A binder at this site has to cover a small nonpolar patch of helix surrounded by charged side chains and bordered by a histidine-containing loop. Burying such a surface displaces water from polar groups, which then need new partners. The target is a putative pterin-4-alpha-carbinolamine dehydratase from Micrococcales, and the binder is an antibody Fv, numbered sequentially along each chain. All structures and binding effects here, however reasonable they look, are computed and not measured.

Target: MTAFTGQELTDTLNDKGLTDWKPQGDAIGTRLLTGDFATGLDLVNKIGAAAEEAGHHPDITLTFPHVDIQLTSHDTGAVTERDLDLAGTISKLAASAGVKADPNAD

Starting Fv: VH: EVQLVESGGGLVQPGGSLRLSCAASGFTISSKKMHWVRQAPGKGLEWVASIIALLDMDSYADSVKGRFTISADTSKNTAYLQMNSLRAEDTAVYYCARLPPPPRDPGYPREPENYWGQGTLVTVSS VL: DIQMTQSPSSLSASVGDRVTITCRASQSIENDLAWYQQKPGKAPKLLIYSASSLYSGVPSRFSGSRSGTDFTLTISSLQPEDFATYYCQQYYSLRTFGQGTKVEIK

Here is the predicted structure of the unmutated complex.
Amino acid sequence: MTAFTGQELTDTLNDKGLTDWKPQGDAIGTRLLTGDFATGLDLVNKIGAAAEEAGHHPDITLTFPHVDIQLTSHDTGAVTERDLDLAGTISKLAASAGVKADPNAD
Amino acid sequence: EVQLVESGGGLVQPGGSLRLSCAASGFTISSKKMHWVRQAPGKGLEWVASIIALLDMDSYADSVKGRFTISADTSKNTAYLQMNSLRAEDTAVYYCARLPPPPRDPGYPREPENYWGQGTLVTVSS
Amino acid sequence: DIQMTQSPSSLSASVGDRVTITCRASQSIENDLAWYQQKPGKAPKLLIYSASSLYSGVPSRFSGSRSGTDFTLTISSLQPEDFATYYCQQYYSLRTFGQGTKVEIK
């Protein structure tokens, strides 16, 4: 299993078209601009189903205006293909729900 | 108890259509990946299609793309395989199944769900 | 598409023999490999998942192993009920079965 760090991680995110995600230490993260709690809750339920089927789980913070997602592989302490694959799925689910991402939000 | 029951198989002419059903009990299919797998007489197993209904995510083997459509009716807890433009090589026993998912992260193991129906025979011949 | 090359196509063996069946993946599939047993007229039964994990209720004479893209199912001491056809299946990307190995009585 390949671990991605530093510039290699940034290059890999760009190569995979995961521009809605950014490095966050040993992880990658995004902020999904859901706009209201019901939209966020529905999206979290779908993300949860995807995570369960993948066998890999993000950290999720659901708030009224947004949903924050963070992915890392705890067994390596770094980002791996499992994180990148699930990030792609999450981005597709957000797009299908009409939800924009802000990867640069604090 | 989990059960998967296929139905809808039969004899059909080349170019014809047939719809298979997979009635599930003992679990709710909406968030679960459901698969169709087929086996031609005397041949090996071939994965055909999968769906996760809640996510509107479906996938197909190249051999059936454009001709087959997998779907689900979550209110009936039933998955379907619509087979169009049937060919002789589509002759097979068709199984619906729950197949092993990717493993969970280390330290969080899971026993995979593994359930198969009895199969339903589709014969494409004149 | 990930191809699974299974060998041999068939073998003859006696009760008590050690039997080894191999599958080679056309690319890395990590440990996303299952082994199935099938008897005539029956649905396949899962034996091994995640390359080497024994499914509940499967006898301990069955074991699975991985070396790179090569995967092996071993039956340490063949029993009369083990005469069947065996399939590997990758589930790293979509699902692909090997062509099967028929184990026959000598």

Initially, heavy-chain K33, I52 and R98 gather around target E53, and heavy-chain L55 rests on target K46, A50 and L93. Heavy-chain CDR-H3 reaches target loop residues G55, H56 and D75. Each step modifies the parent sequence, meaning the best design so far, and is judged against it.

Heavy-chain K33R/R104E is a predicted loss. Heavy-chain R33 trades a backbone hydrogen bond with target E53 for a salt bridge, while heavy-chain R98 loses its own bridge to that glutamate. Heavy-chain E104 still packs on target G55 but brings a like charge near target E52. Either change could be responsible.

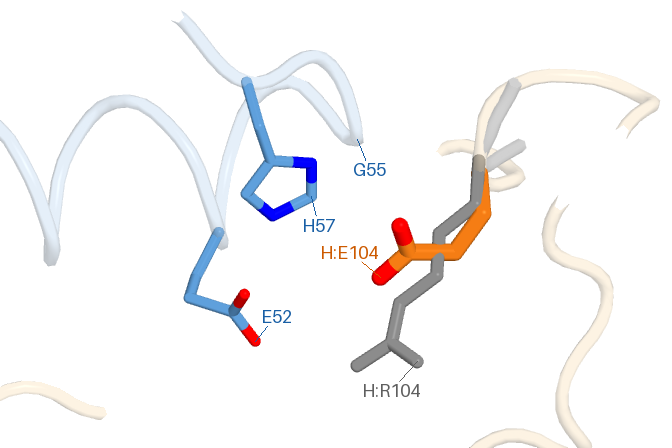
Heavy-chain R104E near target E52, G55 and H57, with the old side chain gray, the new one orange and target residues blue. In every panel, a dashed line is a polar contact in that particular model; a bond that most other predictions lack is treated as absent in the text.

Heavy-chain N114H, in CDR-H3, is expected to enhance affinity and enters the parent sequence. Neither side chain holds a steady target contact, so the effect is presumably indirect. Heavy-chain P106 gains packing on target H74 and light-chain E30 pairs with target R82, although heavy-chain D105 releases target G55 and H56.

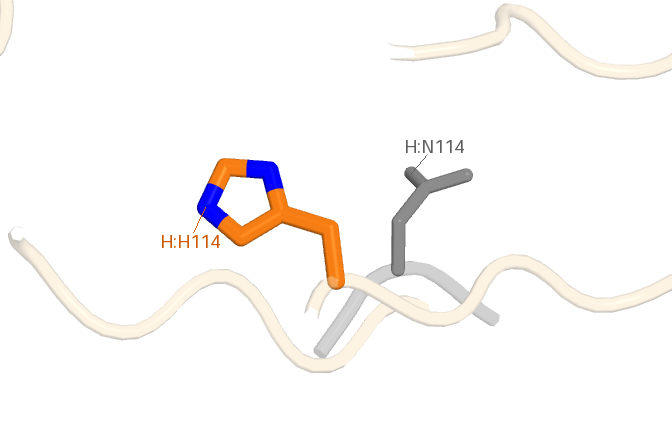
Heavy-chain N114H, with no target residue close enough to draw.

With heavy-chain I52F, in CDR-H2, the result is a predicted loss. The ring adds target A50 to the existing contact with target E53. However, heavy-chain L55 moves off target K46 and A50 toward T89, and heavy-chain K33 stops packing on target E53. The ring may displace more useful packing than it supplies here.

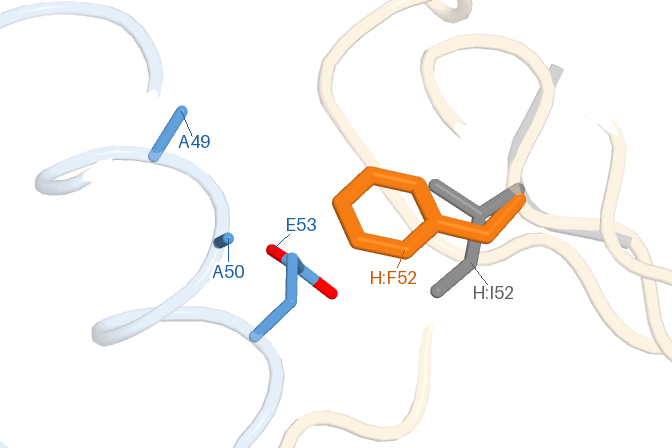
Heavy-chain I52F near target A49, A50 and E53, with the old binder laid onto the new pose.

In CDR-H1, heavy-chain S31Y is expected to reduce affinity. Serine only grazes target A49 and E53, whereas tyrosine lies against target K46 and A49. Heavy-chain L54 loses its contact with that lysine, suggesting that the two side chains compete in this setting.

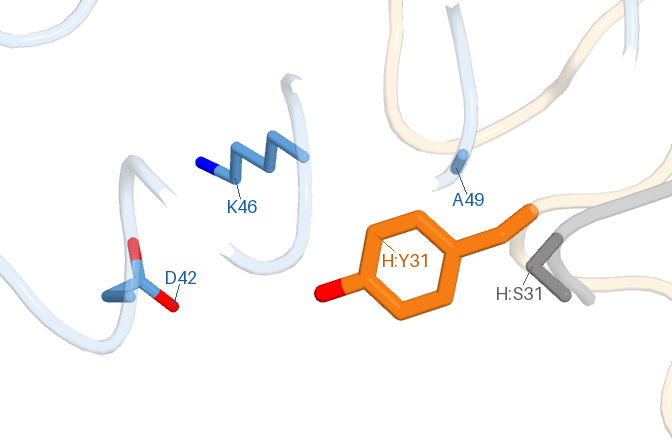
Heavy-chain S31Y near target D42, K46 and A49.

Heavy-chain L55W brings a large predicted loss. Leucine fits among target K46, A49, A50 and L93, but the tryptophan variant cannot be placed reliably on the target. The indole is probably too bulky for this surface.

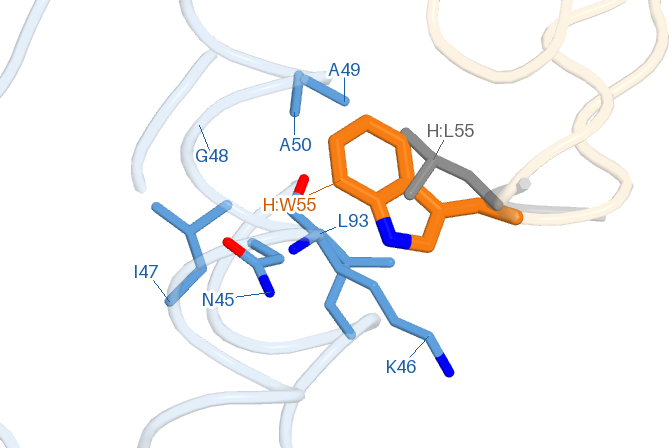
Heavy-chain L55W laid onto the earlier design's pose, near target N45 through A50 and L93.

Next door, heavy-chain L54I gives a predicted loss. Isoleucine keeps target K46 and adds N45, and heavy-chain D105 gains hydrogen bonds to target H56 and H57, while heavy-chain M57 leaves target T89. The contacts offer no clear explanation, though branching closer to the backbone may suit CDR-H2 poorly at this position.

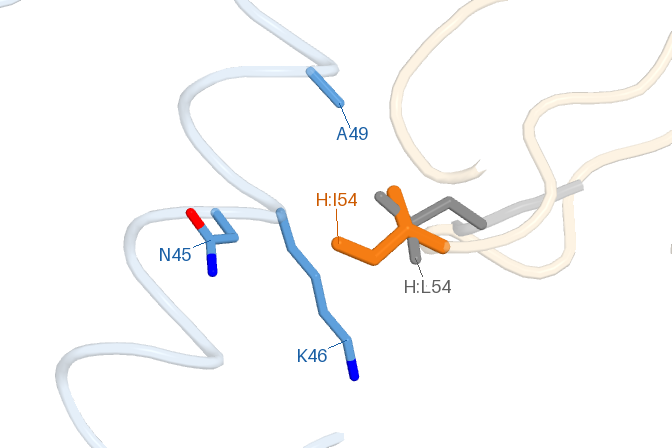
Heavy-chain L54I near target N45, K46 and A49.

Heavy-chain P103I yields a predicted gain and is carried forward. Both residues merely brush target G55, but their neighbors shift. Heavy-chain R104 now packs on target G55 and makes a backbone hydrogen bond to target R82, and heavy-chain D105 hydrogen-bonds to target H56. The contacts gained with heavy-chain N114H disappear. Removing proline's backbone constraint may let CDR-H3 settle against the target loop.

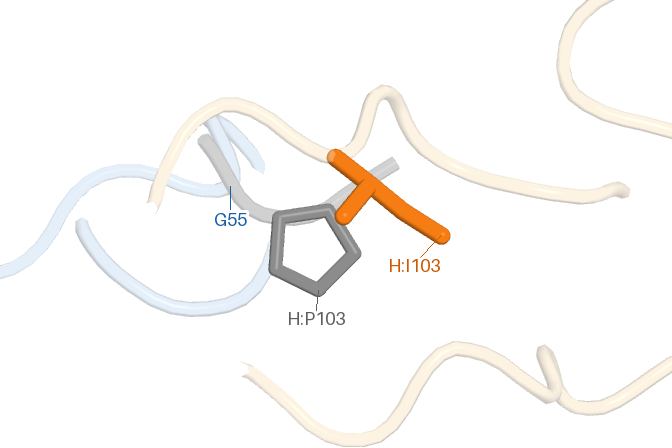
Heavy-chain P103I beside target G55.

Heavy-chain L55I leaves predicted affinity about level and is not adopted. Isoleucine retains target K46, A50 and L93 but loses A49, while heavy-chain R104 picks up target H56. An aliphatic side chain of the same size appears sufficient.

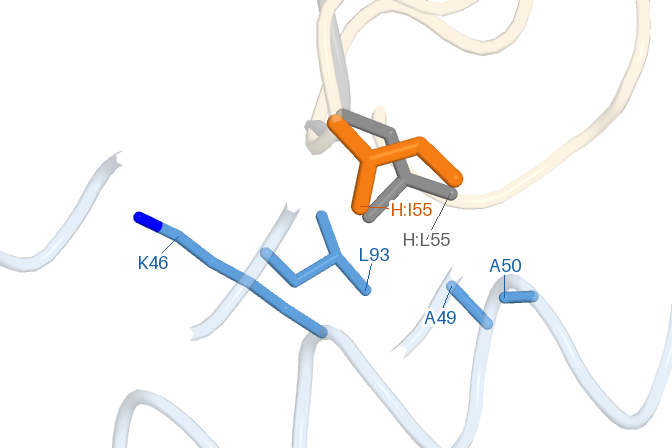
Heavy-chain L55I near target K46, A49, A50 and L93.

For heavy-chain R104H, little change in affinity is expected, so arginine stays. Histidine preserves the backbone-to-backbone hydrogen bond with target G55 and, like arginine, packs against and hydrogen-bonds to target R82. Light-chain E30 also pairs with target R82. A full positive charge seems unnecessary here.

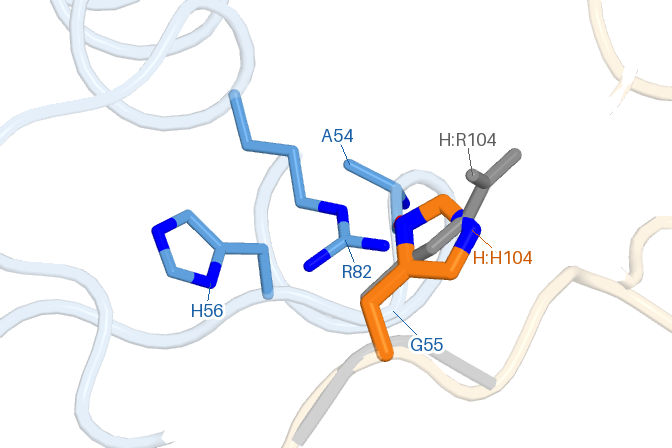
Heavy-chain R104H near target A54, G55, H56 and R82.

The heavy-chain pair S30Y/I52F is a predicted gain, and both changes join the parent sequence. Heavy-chain Y30 lightly touches target K46, where serine had no steady contact, and heavy-chain F52 again covers target A50 and E53. Heavy-chain L55 shifts from target K46, A49 and A50 to T89, with a backbone hydrogen bond to target K92. This time heavy-chain L54 also reaches target L93, perhaps compensating for the shift. Because the parent sequence has changed since I52F was tried alone, the gain cannot be assigned to S30Y.

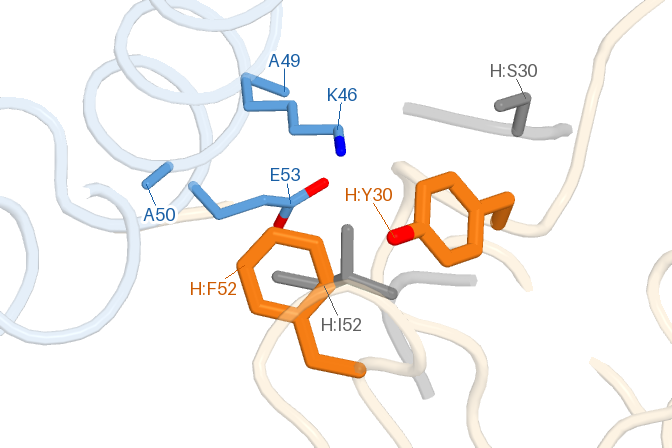
Heavy-chain S30Y/I52F near target K46, A49, A50 and E53.

On this background, heavy-chain S31Y is expected to enhance affinity and is retained. Tyrosine replaces glancing contacts at target A49 and E53 with packing on A49, although heavy-chain R98 loses its salt bridge to target E53. Unlike in the earlier attempt, heavy-chain L54 keeps target K46. The repacked CDR-H2 may now leave room for the ring.

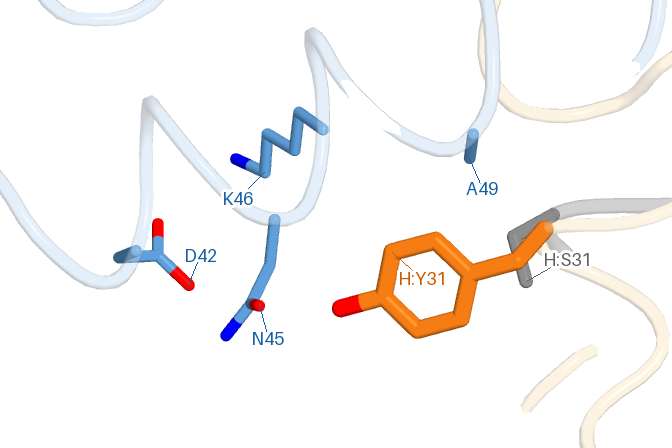
Heavy-chain S31Y near target D42, N45, K46 and A49.

Heavy-chain D105Y is expected to reduce affinity sharply. Aspartate hydrogen-bonds to the backbone of target G55, to target H56, and to both the side chain and backbone of target H57. Tyrosine gives up this network for packing on target H74. A new hydrogen bond from heavy-chain Y108 to target H57 apparently cannot replace a compact acceptor fitted into the loop.

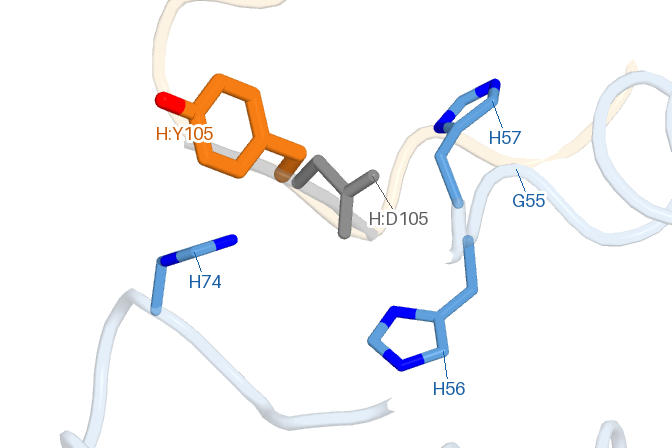
Heavy-chain D105Y near target G55, H56, H57 and H74.

Revisiting heavy-chain L54I produces a large predicted loss. Leucine now spans target K46 and L93, while isoleucine reaches only K46. Losing that hydrophobic contact may explain why the penalty exceeds the earlier one.

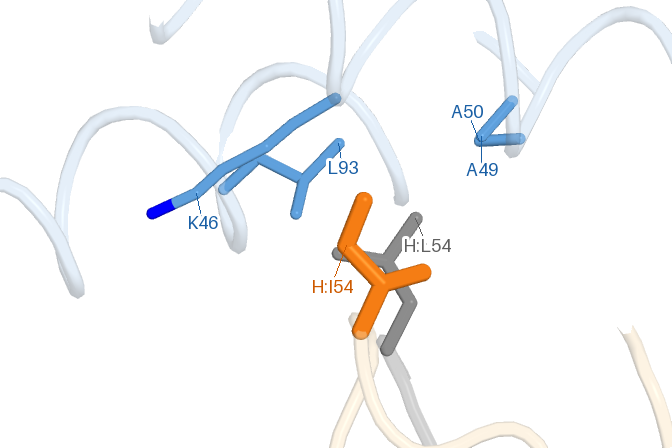
Heavy-chain L54I near target K46, A49, A50 and L93.

Heavy-chain L55I/R104Y is predicted to be roughly neutral and is set aside. Heavy-chain I55 only skims target T89 and L93, on which leucine packs. Heavy-chain Y104 keeps the backbone bond to target G55 and packing on G55 and R82, but neighboring D105 loses its own bond to that glycine. Salt bridges from heavy-chain R98 to target E53 and light-chain E30 to target R82 may offset these losses.

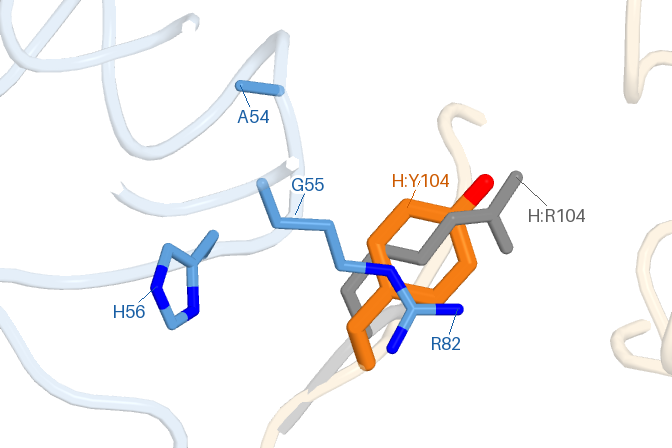
Heavy-chain R104Y near target A54, G55, H56 and R82.

No appreciable change is predicted for heavy-chain P101H, and proline remains. Histidine keeps the packing on target E53 and adds packing and a hydrogen bond to the backbone at target E52. Heavy-chain R98 and Y108 gain contacts too. The new polar interactions may only repay the cost of shedding water and loosening the loop.

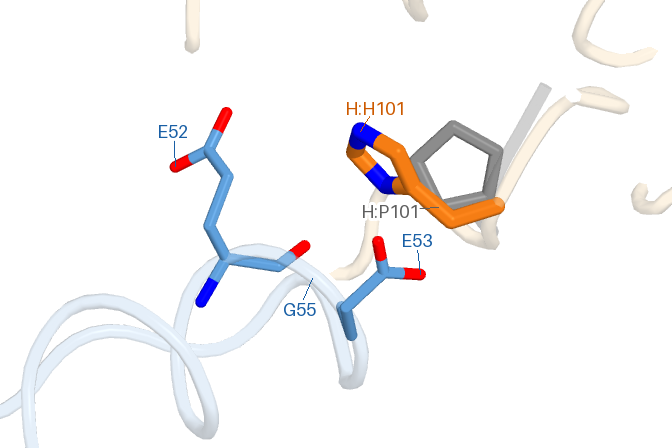
Heavy-chain P101H near target E52, E53 and G55.

Heavy-chain D105Q registers a predicted loss. Glutamine still hydrogen-bonds to target H57 but loses aspartate's bonds to target G55 and H56, and heavy-chain R104 sits close to the like charge of target R82. The longer, neutral amide seems to preserve only part of the network, consistent with a milder penalty than tyrosine's.

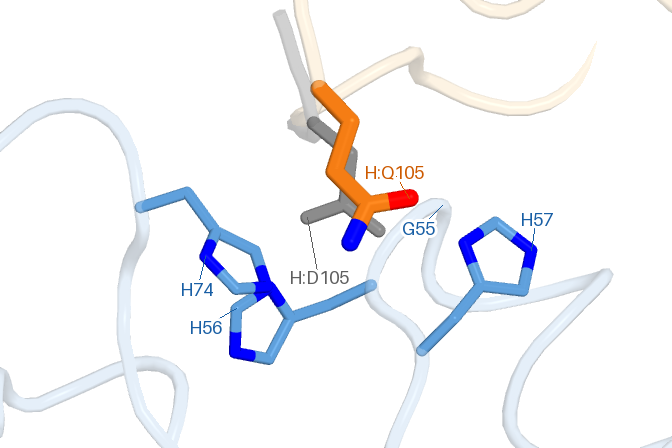
Heavy-chain D105Q near target G55, H56, H57 and H74.

Heavy-chain R104E on its own is expected to reduce affinity. Glutamate keeps the backbone bonds to target G55 and R82 and even forms a salt bridge with R82, but loses packing on target H56 and R82. Since histidine and tyrosine are tolerated, an extra acid may be unwelcome beside heavy-chain D105 and this largely acidic site, though the contacts do not establish that.

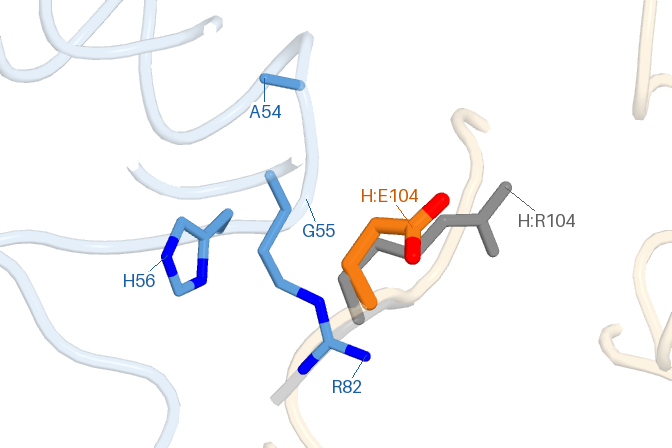
Heavy-chain R104E near target A54, G55, H56 and R82.

Combining heavy-chain L54I/D105G causes a large predicted loss, with no dependable model of the complex. The changes remove both the leucine spanning target K46 and L93 and the carboxylate engaging target H56 and H57. L54I alone already carries a large penalty, so glycine's share is unknown.

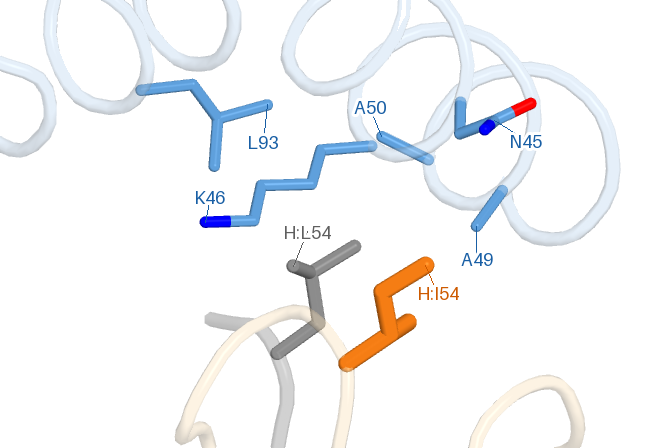
Heavy-chain L54I near target N45, K46, A49, A50 and L93.

The best design carries heavy-chain S30Y/S31Y/I52F/P103I/N114H. It shows a large predicted gain over the starting Fv, and its interface is modelled with confidence.

Best Fv: VH: EVQLVESGGGLVQPGGSLRLSCAASGFTIYYKKMHWVRQAPGKGLEWVASIFALLDMDSYADSVKGRFTISADTSKNTAYLQMNSLRAEDTAVYYCARLPPPIRDPGYPREPEHYWGQGTLVTVSS VL: DIQMTQSPSSLSASVGDRVTITCRASQSIENDLAWYQQKPGKAPKLLIYSASSLYSGVPSRFSGSRSGTDFTLTISSLQPEDFATYYCQQYYSLRTFGQGTKVEIK

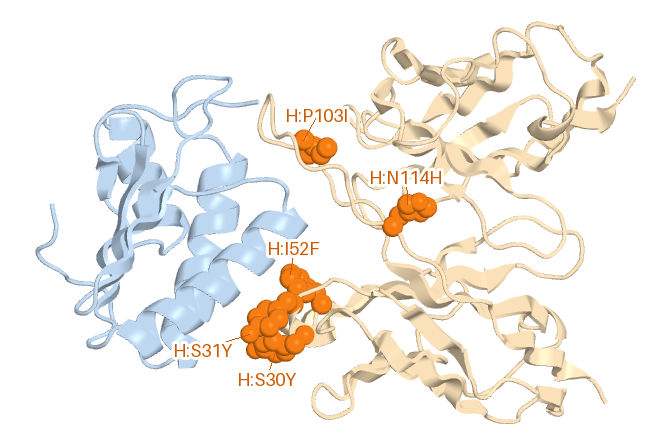
The whole complex, with the target pale blue, the binder pale orange and side chains that differ from the start as orange spheres.

Against this target, the predictions favor nonpolar packing on the helices and precise hydrogen bonding at the adjacent loop. Heavy-chain 54 does best as leucine across target K46 and L93, while heavy-chain 55 accepts leucine or isoleucine near target T89 and L93. Heavy-chain Y31 and F52 cover target A49, A50 and E53, but are favored only in the later background containing Y30 and I103. Heavy-chain K33 supplies a backbone hydrogen bond to target E53.

At the loop, the predictions favor aspartate at heavy-chain 105 for target G55, H56 and H57. Heavy-chain 104 maintains a backbone bond to target G55 with arginine, histidine or tyrosine, and heavy-chain I103 and H114 appear to help indirectly. The heavy-chain choices to avoid are isoleucine at 54, tryptophan at 55, glutamate at 104 and replacement of D105. Added contacts, including salt bridges, do not by themselves ensure a predicted gain.